User: Which surface of the target does this minibinder cover? The target is an enoyl-CoA hydratase/isomerase family protein from Sphingomonadales, possibly just one domain of it.

Target sequence: WRSANQAAINRVQYKLARLALPTLAYIEGDCIGGGCGLALACDLRVATSSARLGITPAKLGLVYPFHDVKLLTDLVGPGQAKRILFTGGLIDAQEAMRIGLIECIDDDPTSIIEALTAASPHSIREGKKFVRRVLDGQEEDDEATLRVFADAFVGPDFLEGTTAFVEKRRPQFGK

Starting binder: DDEDLDEELPDIDDLDSDEEKAEAVEKEIKMAIKLIKYLAKNSNFSGSRYVIISYDGYLRILKMSSGEWVSKAGSTDSSR

Predicted starting complex, target first:
Amino acid sequence: WRSANQAAINRVQYKLARLALPTLAYIEGDCIGGGCGLALACDLRVATSSARLGITPAKLGLVYPFHDVKLLTDLVGPGQAKRILFTGGLIDAQEAMRIGLIECIDDDPTSIIEALTAASPHSIREGKKFVRRVLDGQEEDDEATLRVFADAFVGPDFLEGTTAFVEKRRPQFGK
Amino acid sequence: DDEDLDEELPDIDDLDSDEEKAEAVEKEIKMAIKLIKYLAKNSNFSGSRYVIISYDGYLRILKMSSGEWVSKAGSTDSSR
């Protein structure tokens, strides 16, 4: 029963990380235990200066779920992942940013949200897919990745982006 | 499960019309909401928010403590 429930959680984390749209976890308070798993599965983590993250299974004699270990390791690297897993404690926002557990400390996330909404959606979606390919072990271009790169130069967002630049206005990208 | 969390979503970048793309974006947003709510059910997230970036000028924010969705434009002064 616990194994079946954990398998469902893992499947949901897997799918969330592979959605086309970018996701951002804005962490305003404590992010502890299972809540960390949700934040780890988002594309970006921004925390307030007072936020803390707790990955504490060692303090409870538990084993962190394997998929959560994968997500953690992808973010902080194996050395910091082991330190967190072995010592189990609260990590303040400054330490989390230093080791790559969060991308940014910001008490008002408006500027990063505005940057995301102002950028080309096509570029963001394809960039997310490329990062996923790298995380899944791909080391070189294939025919599809080369085509995505080349096709962007004739795509509507590049046309709008260059047109808006010449006209000295903000681009109005598509969907 | 009552919600089909395994539903396959169309690749937005394979669609030709703005109407098809808009529909696919909305399906992505709905799926993101389902997945986030599923993971958050037993979360201890006081005050945390989750933002799903929509490219039609809407932001989708799920406030964990209320489950409330907020719509707002990604640019200034959009009345949507």
């Amino acid at each position: 029963w616990r194994s079946a429930n954990q398998a469902a959680i893992n499947r949901v984390q897997y799918k969330l990380a592979r959605l086309a749209l970018p996701t951002l976890a804005y962490i305003e308070g404590d992010c502890i235990g299972g809540g960390c798993g949700l934040a780890l599965a988002c594309d970006l983590r921004v925390a307030t200066s007072s936020a803390r993250l707790g990955i504490t299974p060692a303090k409870l004699g538990l084993v962190y779920p394997f998929h959560d270990v994968k997500l953690l390791t992808d973010l902080v690297g194996p050395g910091q992942a082991k330190r967190i897993l072995f010592t189990g404690g609260l990590i303040d926002a400054q330490e989390a940013m230093r080791i790559g557990l969060i991308e940014c400390i910001d008490d008002d996330p408006t500027s990063i949200i505005e940057a995301l909404t102002a950028a080309s959606p096509h570029s963001i979606r394809e960039g997310k897919k490329f990062v996923r390919r790298v995380l899944d072990g791909q080391e070189e271009d294939d025919e599809a990745t080369l085509r995505v790169f080349a096709d962007a130069f004739v795509g509507p967002d590049f046309l709008e982006g260059t047109t808006a630049f010449v006209e000295k206005r903000r681009p109005q990208f598509g969907k | 499960d009552d919600e089909d969390l395994d539903e396959e979503l169309p690749d937005i970048d394979d669609l030709d019309s703005d109407e098809e793309k808009a529909e696919a974006v909305e399906k992505e947003i709905k799926m993101a909401i389902k997945l986030i709510k599923y993971l958050a059910k037993n979360s201890n997230f006081s005050g945390s928010r989750y933002v799903i970036i929509s490219y039609d000028g809407y932001l989708r924010i799920l406030k964990m403590s209320s489950g409330e969705w907020v719509s707002k434009a990604g640019s200034t002064d959009s009345s949507r």

Reply: It covers the target's first helix, around V12 and L16, the following loop at L19 and L21, and a nearby patch around L38. It also reaches a charged helix bearing the target's R125 and K129. All structures and binding effects here are computed from modelled interfaces, and none is measured. Each variant is compared with the parent, the best design up to that point.

User: What does A22→M do in the binder's second helix?

Reply: It ranks about level with the parent, which stays. Alanine only grazes the target's K175, whereas methionine rests against it, as the binder's Y55 now does too. Extra contact with this flexible terminal lysine seems to be worth little.

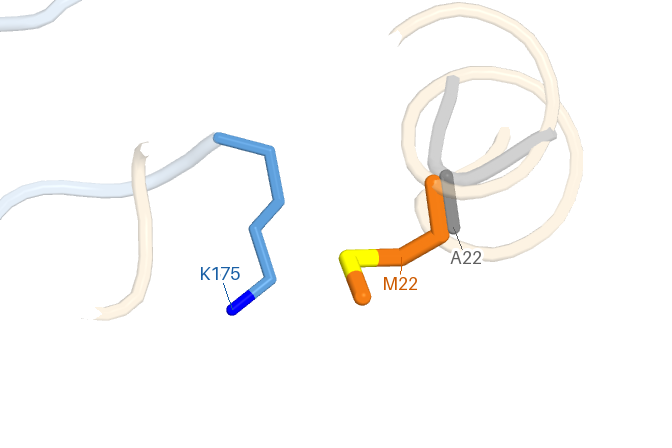
A22→M beside the target's K175, with the old side chain gray, the new one orange and target residues blue. The close-ups each come from a single predicted structure, whose polar contacts are dashed; some don't hold up in repeat predictions, and the text doesn't count them.

User: And the replacement Y55→V, in a binder loop?

Reply: There is no appreciable predicted change, so it is not kept. Tyrosine lies against the target's L21 and P121, while valine reaches only L21. The ring appears dispensable here.

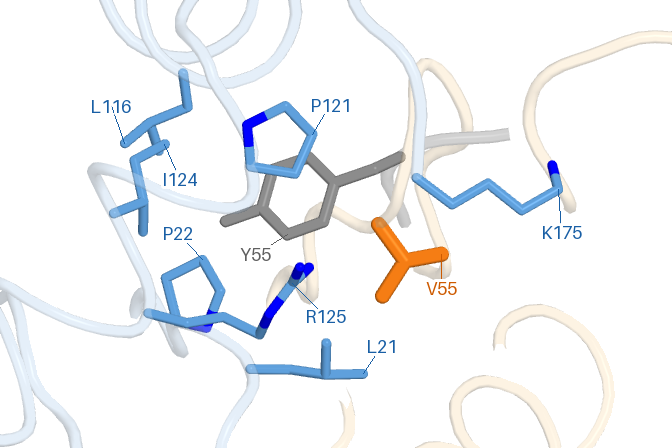
Y55→V near the target's L21, P121 and R125.

User: How does A32→N fare in the second helix?

Reply: It ties with the parent in silico and is set aside. Asparagine makes fuller contact with the target's L19 than alanine does, and a few contacts form elsewhere. A polar amide is a poor match for leucine, which may offset the closer fit.

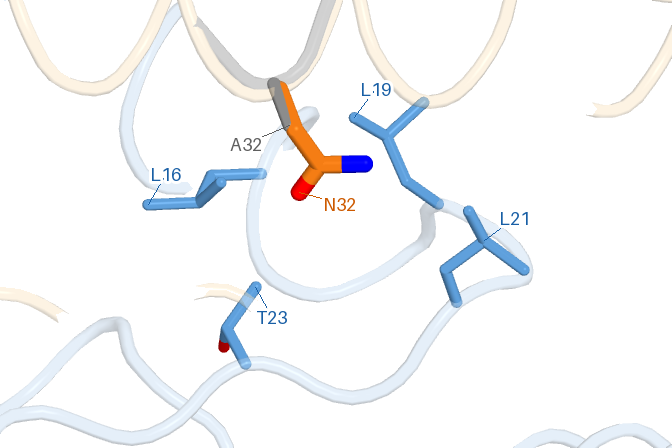
A32→N among the target's L16, L19, L21 and T23.

User: What about N44→T, in the loop after that helix?

Reply: The ranking hardly moves, and the parent stays. Neither side chain holds a lasting contact with the target, so the interface has little to gain or lose.

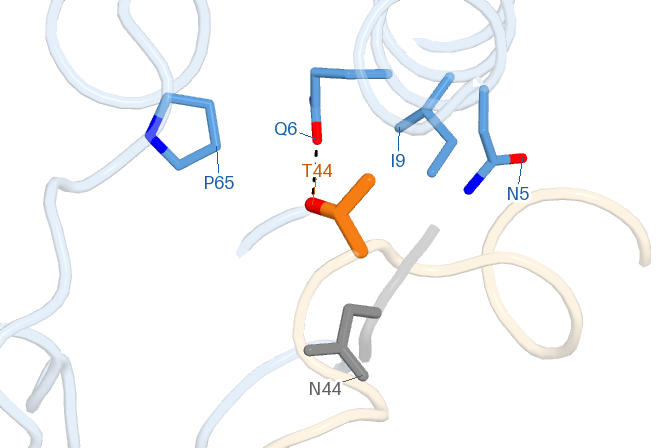
N44→T near the target's N5, Q6 and I9, with the old binder overlaid on the new pose.

User: Suppose the loop replacements E7→A and Y55→W come together?

Reply: The pair is neutral in silico and is dropped. Binder position 7 hydrogen-bonds to the target's K15 through its backbone, which alanine does as well as glutamate. Tryptophan keeps the target's L21 and trades P121 for P22, again suggesting that position 55 is tolerant.

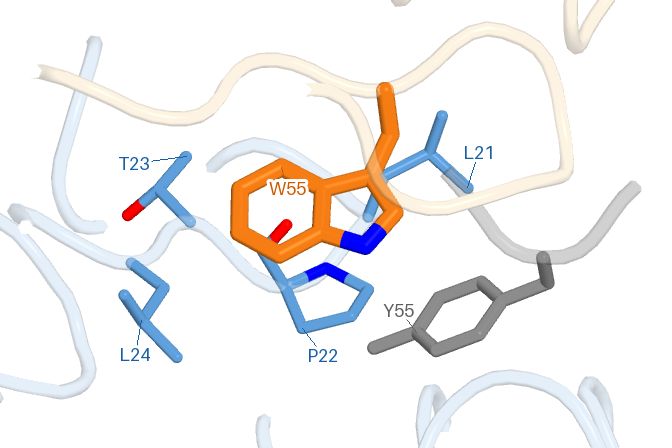
Y55→W near the target's L21 and P22, with the old binder overlaid on the new pose.

User: What happens with D13→Y and S46→T, in separate loops?

Reply: This variant ranks lower and is discarded. The binder's D13 forms salt bridges with the target's R125 and K129 and a hydrogen bond with H122. Tyrosine leans on H122 and hydrogen-bonds to R125 but has no charge to offer, and the binder's I12 loses hold of R125. Threonine adds hydrogen bonds to the backbone of the target's D30, which serine only brushes. The weakened charged patch is a plausible cause, though the replacements cannot be separated.

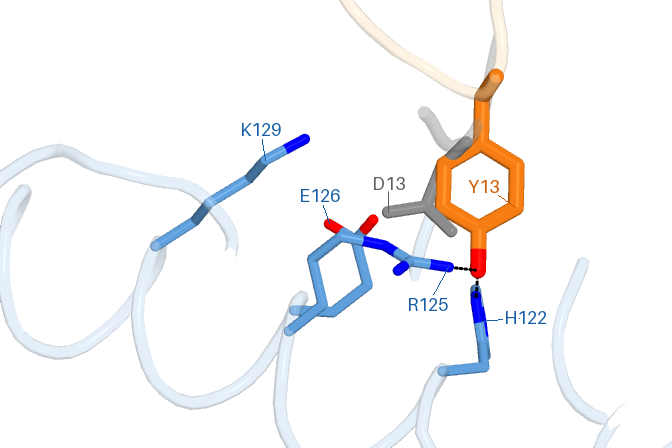
D13→Y facing the target's H122, R125, E126 and K129.

User: And D13→Q with V51→F, the latter in the binder's first strand?

Reply: They come out even with the parent, which remains. Glutamine also gives up the salt bridges, but keeps the bond to the target's H122 and turns a like-charge encounter with E126 into a hydrogen bond. Where valine skims the target's L24, phenylalanine pairs backbones with it and nestles among L24, Y26 and I113. Gains may cancel losses, or the charge at binder position 13 may not be essential.

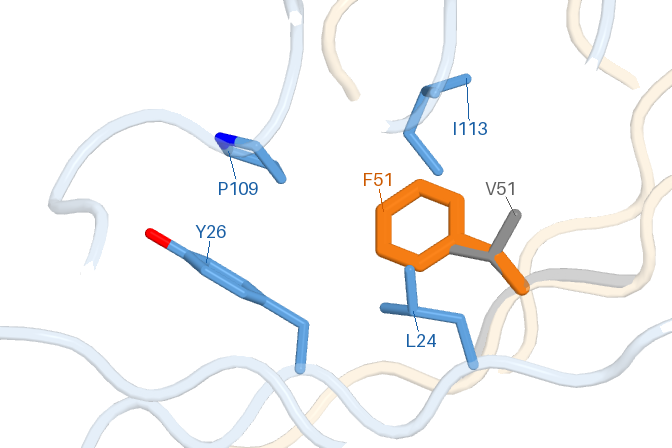
V51→F beside the target's L24, Y26, P109 and I113.

User: What comes of V25→L in the second helix, together with S46→E?

Reply: The variant outperforms the parent in silico and takes its place. Valine scarcely reaches the target's L21, while the longer leucine settles against both L21 and K175. Glutamate, like serine, only brushes the target's D30, but the binder's neighbouring G47 now pairs backbones with the target's E28. Better nonpolar contact and strand pairing could each contribute.

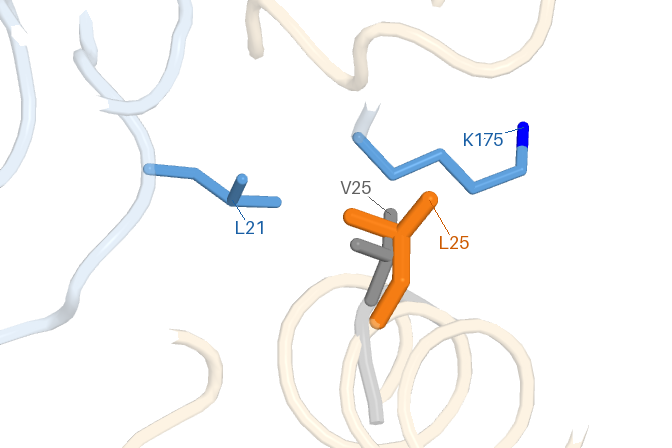
V25→L next to the target's L21 and K175.

User: How about I36→F and L39→T, further along that helix?

Reply: That brings a large predicted loss, and neither is kept. Phenylalanine retains isoleucine's contacts with the target's L16 and L38 and adds T23 and C42. Threonine holds only the target's L38, giving up leucine's V12 and Q13, while the binder's Y38 loses the target's I9. A short polar side chain probably leaves this hydrophobic surface poorly covered, though the ring may also crowd it.

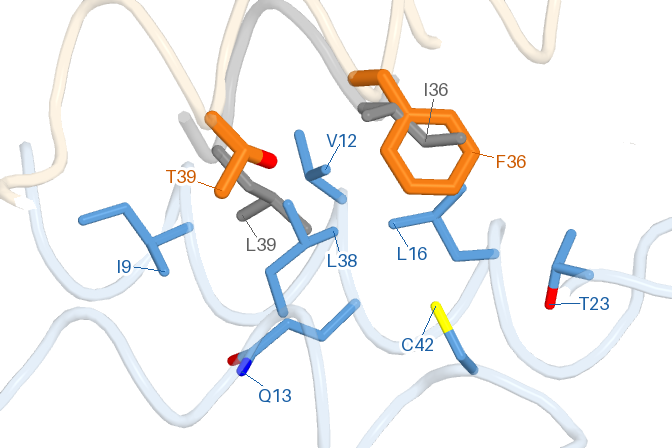
I36→F and L39→T against the target's V12, Q13, L16 and L38.

User: What does Y55→N do alongside M64→D, in the second strand?

Reply: It ranks higher, so both pass into the new parent. In the preceding parent, tyrosine touches the target's L21, P22, T117 and P121 and bonds to the backbone of L116. Asparagine keeps P121, meets K175 and hydrogen-bonds to R125. The binder's I53 and Y58 also gain the target's T117 and I113, respectively. A small polar residue may let the strands settle closer. Binder position 64 stays off the interface either way, but an indirect effect cannot be excluded.

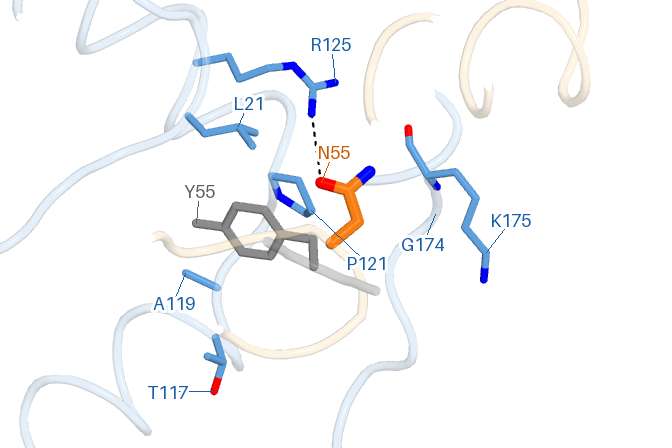
Y55→N among the target's L21, T117, P121, R125 and K175.

User: And D11→E in a loop, with Y58→G in the second strand?

Reply: The pair underperforms by a wide margin in silico and is dropped. Glutamate preserves aspartate's salt bridge to the target's K129 but comes near the like-charged E126. Glycine loses the tyrosine's contacts with the target's I113 and T117, and may loosen the strand. Losing the ring looks the likelier cause, though it is not tested alone.

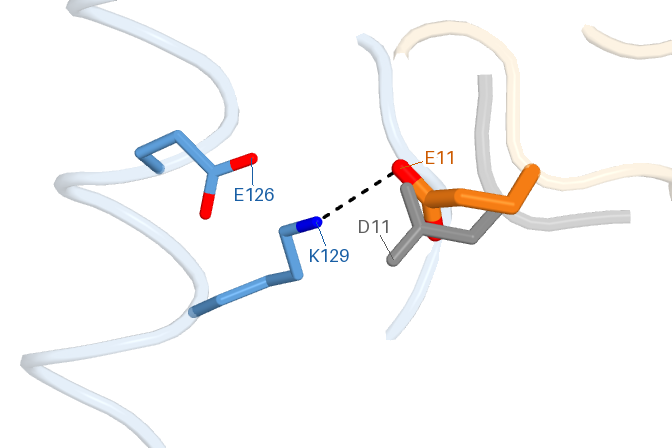
D11→E near the target's E126 and K129.

User: Does L5→I matter, in the binder's first helix?

Reply: It ranks much the same, leaving the parent in place. Both isomers touch the target's V12, and isoleucine adds R11, with small gains and losses elsewhere. Either nonpolar shape seems adequate.

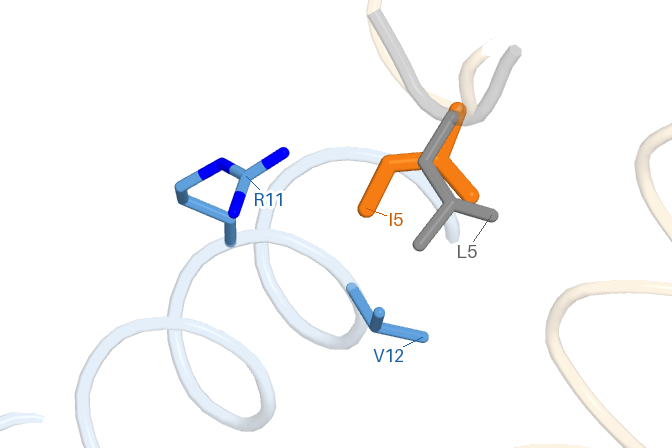
L5→I beside the target's R11 and V12.

User: What about I12→Y with I53→Y, the latter in the first strand?

Reply: The result is a predicted loss, so the parent stands. At binder position 12, tyrosine rests on the target's R125 as isoleucine does, though the binder's D13 lets go of H122. I53 pairs backbones with the target's P22 and fits among P22, L116 and T117. Tyrosine there loses all of that and merely grazes the target's L21, suggesting that the ring is too bulky for the site.

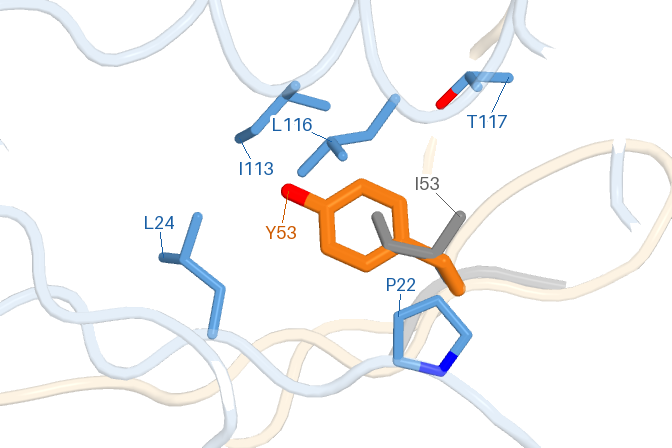
I53→Y near the target's P22, L116 and T117.

User: How does the loop replacement F45→I compare?

Reply: It is on a par with the parent in silico and is not adopted. Both side chains lie against the target's C31 and G35, so an aromatic ring seems unnecessary for covering this spot.

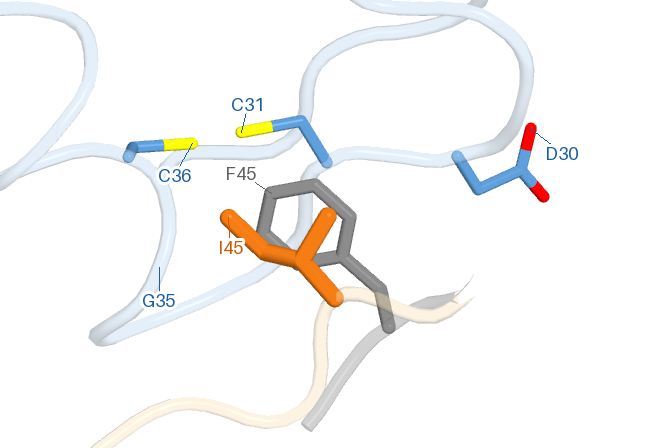
F45→I by the target's C31 and G35.

User: And N42→H in the second helix, with Y58→P?

Reply: That variant ranks lower and is left behind. Histidine makes firmer contact with the target's I9 than asparagine does, and the binder's D56 gains a salt bridge to the target's K175. Proline, however, loses the target's I113 and T117 and generally suits strands poorly. As with glycine, removing the binder's Y58 accompanies a setback.

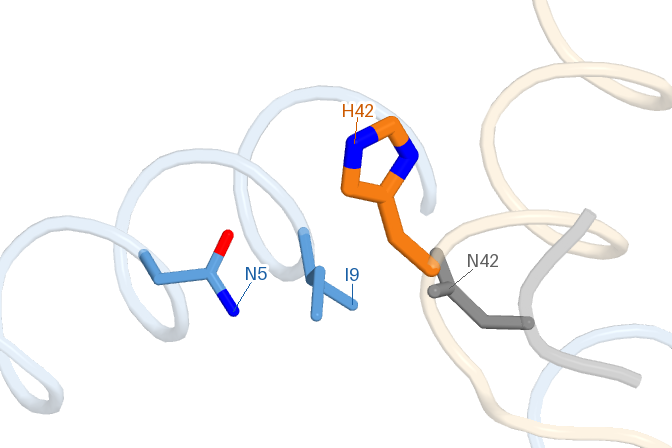
N42→H near the target's N5 and I9.

User: What happens with L25→K and N42→F?

Reply: They underperform badly in silico, and the parent is retained. Phenylalanine reaches the target's N5 and I9, beyond asparagine's light touch. Lysine abandons leucine's contacts with the target's L21 and K175 and only skirts R125, while the binder's I12 and D13 lose R125 and H122, respectively. A positive charge probably suits this leucine patch flanked by basic residues poorly. Both larger residues tried at binder position 42 occur in losing pairs, however, so phenylalanine may share the blame.

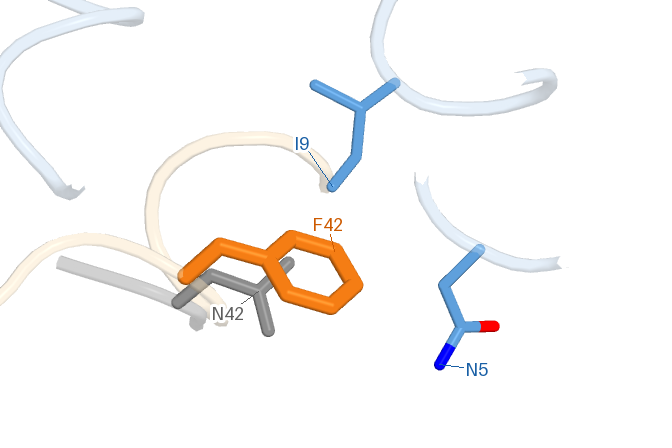
N42→F near the target's N5 and I9.

User: What does R49→A do in the first strand?

Reply: It gives a predicted gain and becomes the parent. Arginine pairs backbones with the target's Y26, leans on its ring and forms a salt bridge with the target's E28, whereas alanine hardly touches L24 and A25. Yet the binder repositions: its E46 pairs backbones with the target's E28, and its F45 trades the target's G35 for I27 and L38. Removing the long side chain apparently permits a better overall fit, even at the cost of a salt bridge.

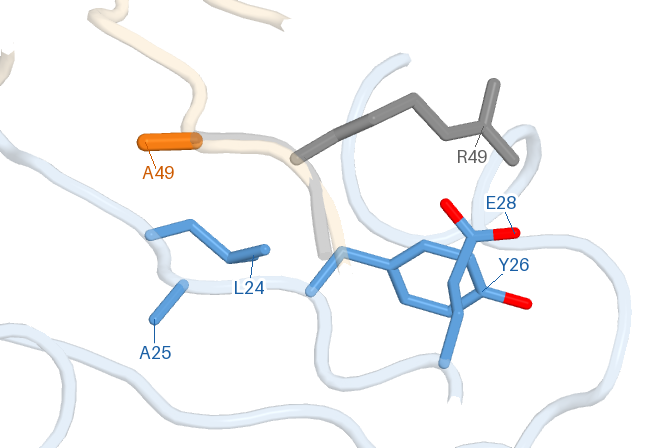
R49→A beside the target's L24, A25, Y26 and E28.

User: And I12→K with G47→Y, at the start of that strand?

Reply: The combination ranks lower and is not carried forward. Lysine still lies against the target's R125, placing like charges together, and the binder's D13 loses its salt bridges to R125 and K129. Tyrosine goes well beyond glycine's faint contacts, meeting the target's I27, C31 and L38 and bonding to the backbone of G35. Disruption of the charged patch may outweigh this, or the ring may strain the fit.

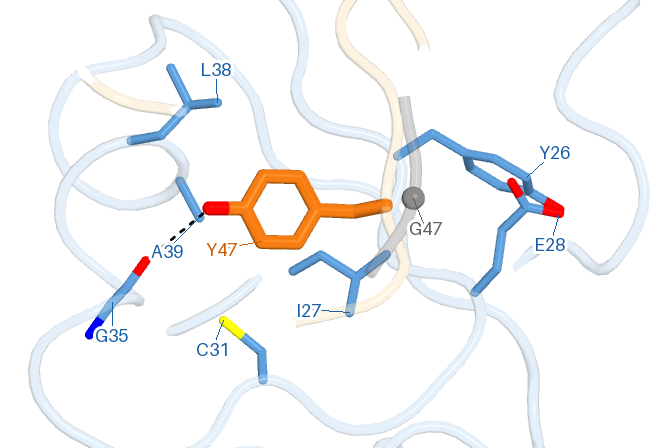
G47→Y among the target's I27, C31, G35 and L38.

User: Which design is best overall?

Reply: The one carrying V25→L, S46→E, R49→A, Y55→N and M64→D. It ranks far higher than the start, with a confidently predicted interface.

Final binder: DDEDLDEELPDIDDLDSDEEKAEALEKEIKMAIKLIKYLAKNSNFEGSAYVIISNDGYLRILKDSSGEWVSKAGSTDSSR

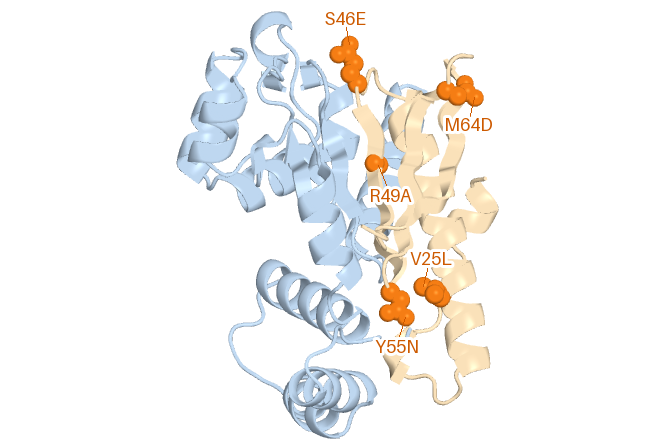
The final complex, with the target pale blue, the binder pale orange and side chains that differ from the start as orange spheres.

User: So what does this target want from a binder?

Reply: The predictions favor a nonpolar helical face, with the binder's M31, L35, I36, Y38 and L39 covering the target's first helix, L19 and L38, and the binder's L25 meeting the target's L21. They also favor backbone pairing along the target's strand. In the final model, the binder's E46, S48, Y50 and I52 pair with the target's E28, Y26, L24 and P22, respectively, so I52 takes the place I53 held earlier. A small residue at binder position 49 seems to allow this.

The best design also keeps the binder's Y58 against the target's I113 and T117, a small polar residue at 55, and acidic D11 and D13 facing the target's basic patch. Binder positions 5, 22, 44 and 45 tolerate the replacements tried.

The cautions all come from paired replacements and are less certain. On the binder, the predictions argue against lysine at 12 or 25, a short polar residue at 39, glycine or proline at 58, and possibly added rings at 12, 13, 36, 42, 47 or 53. Extra contacts alone often bring no predicted gain, and what seems to count is how well the helix and strand sit together on the target.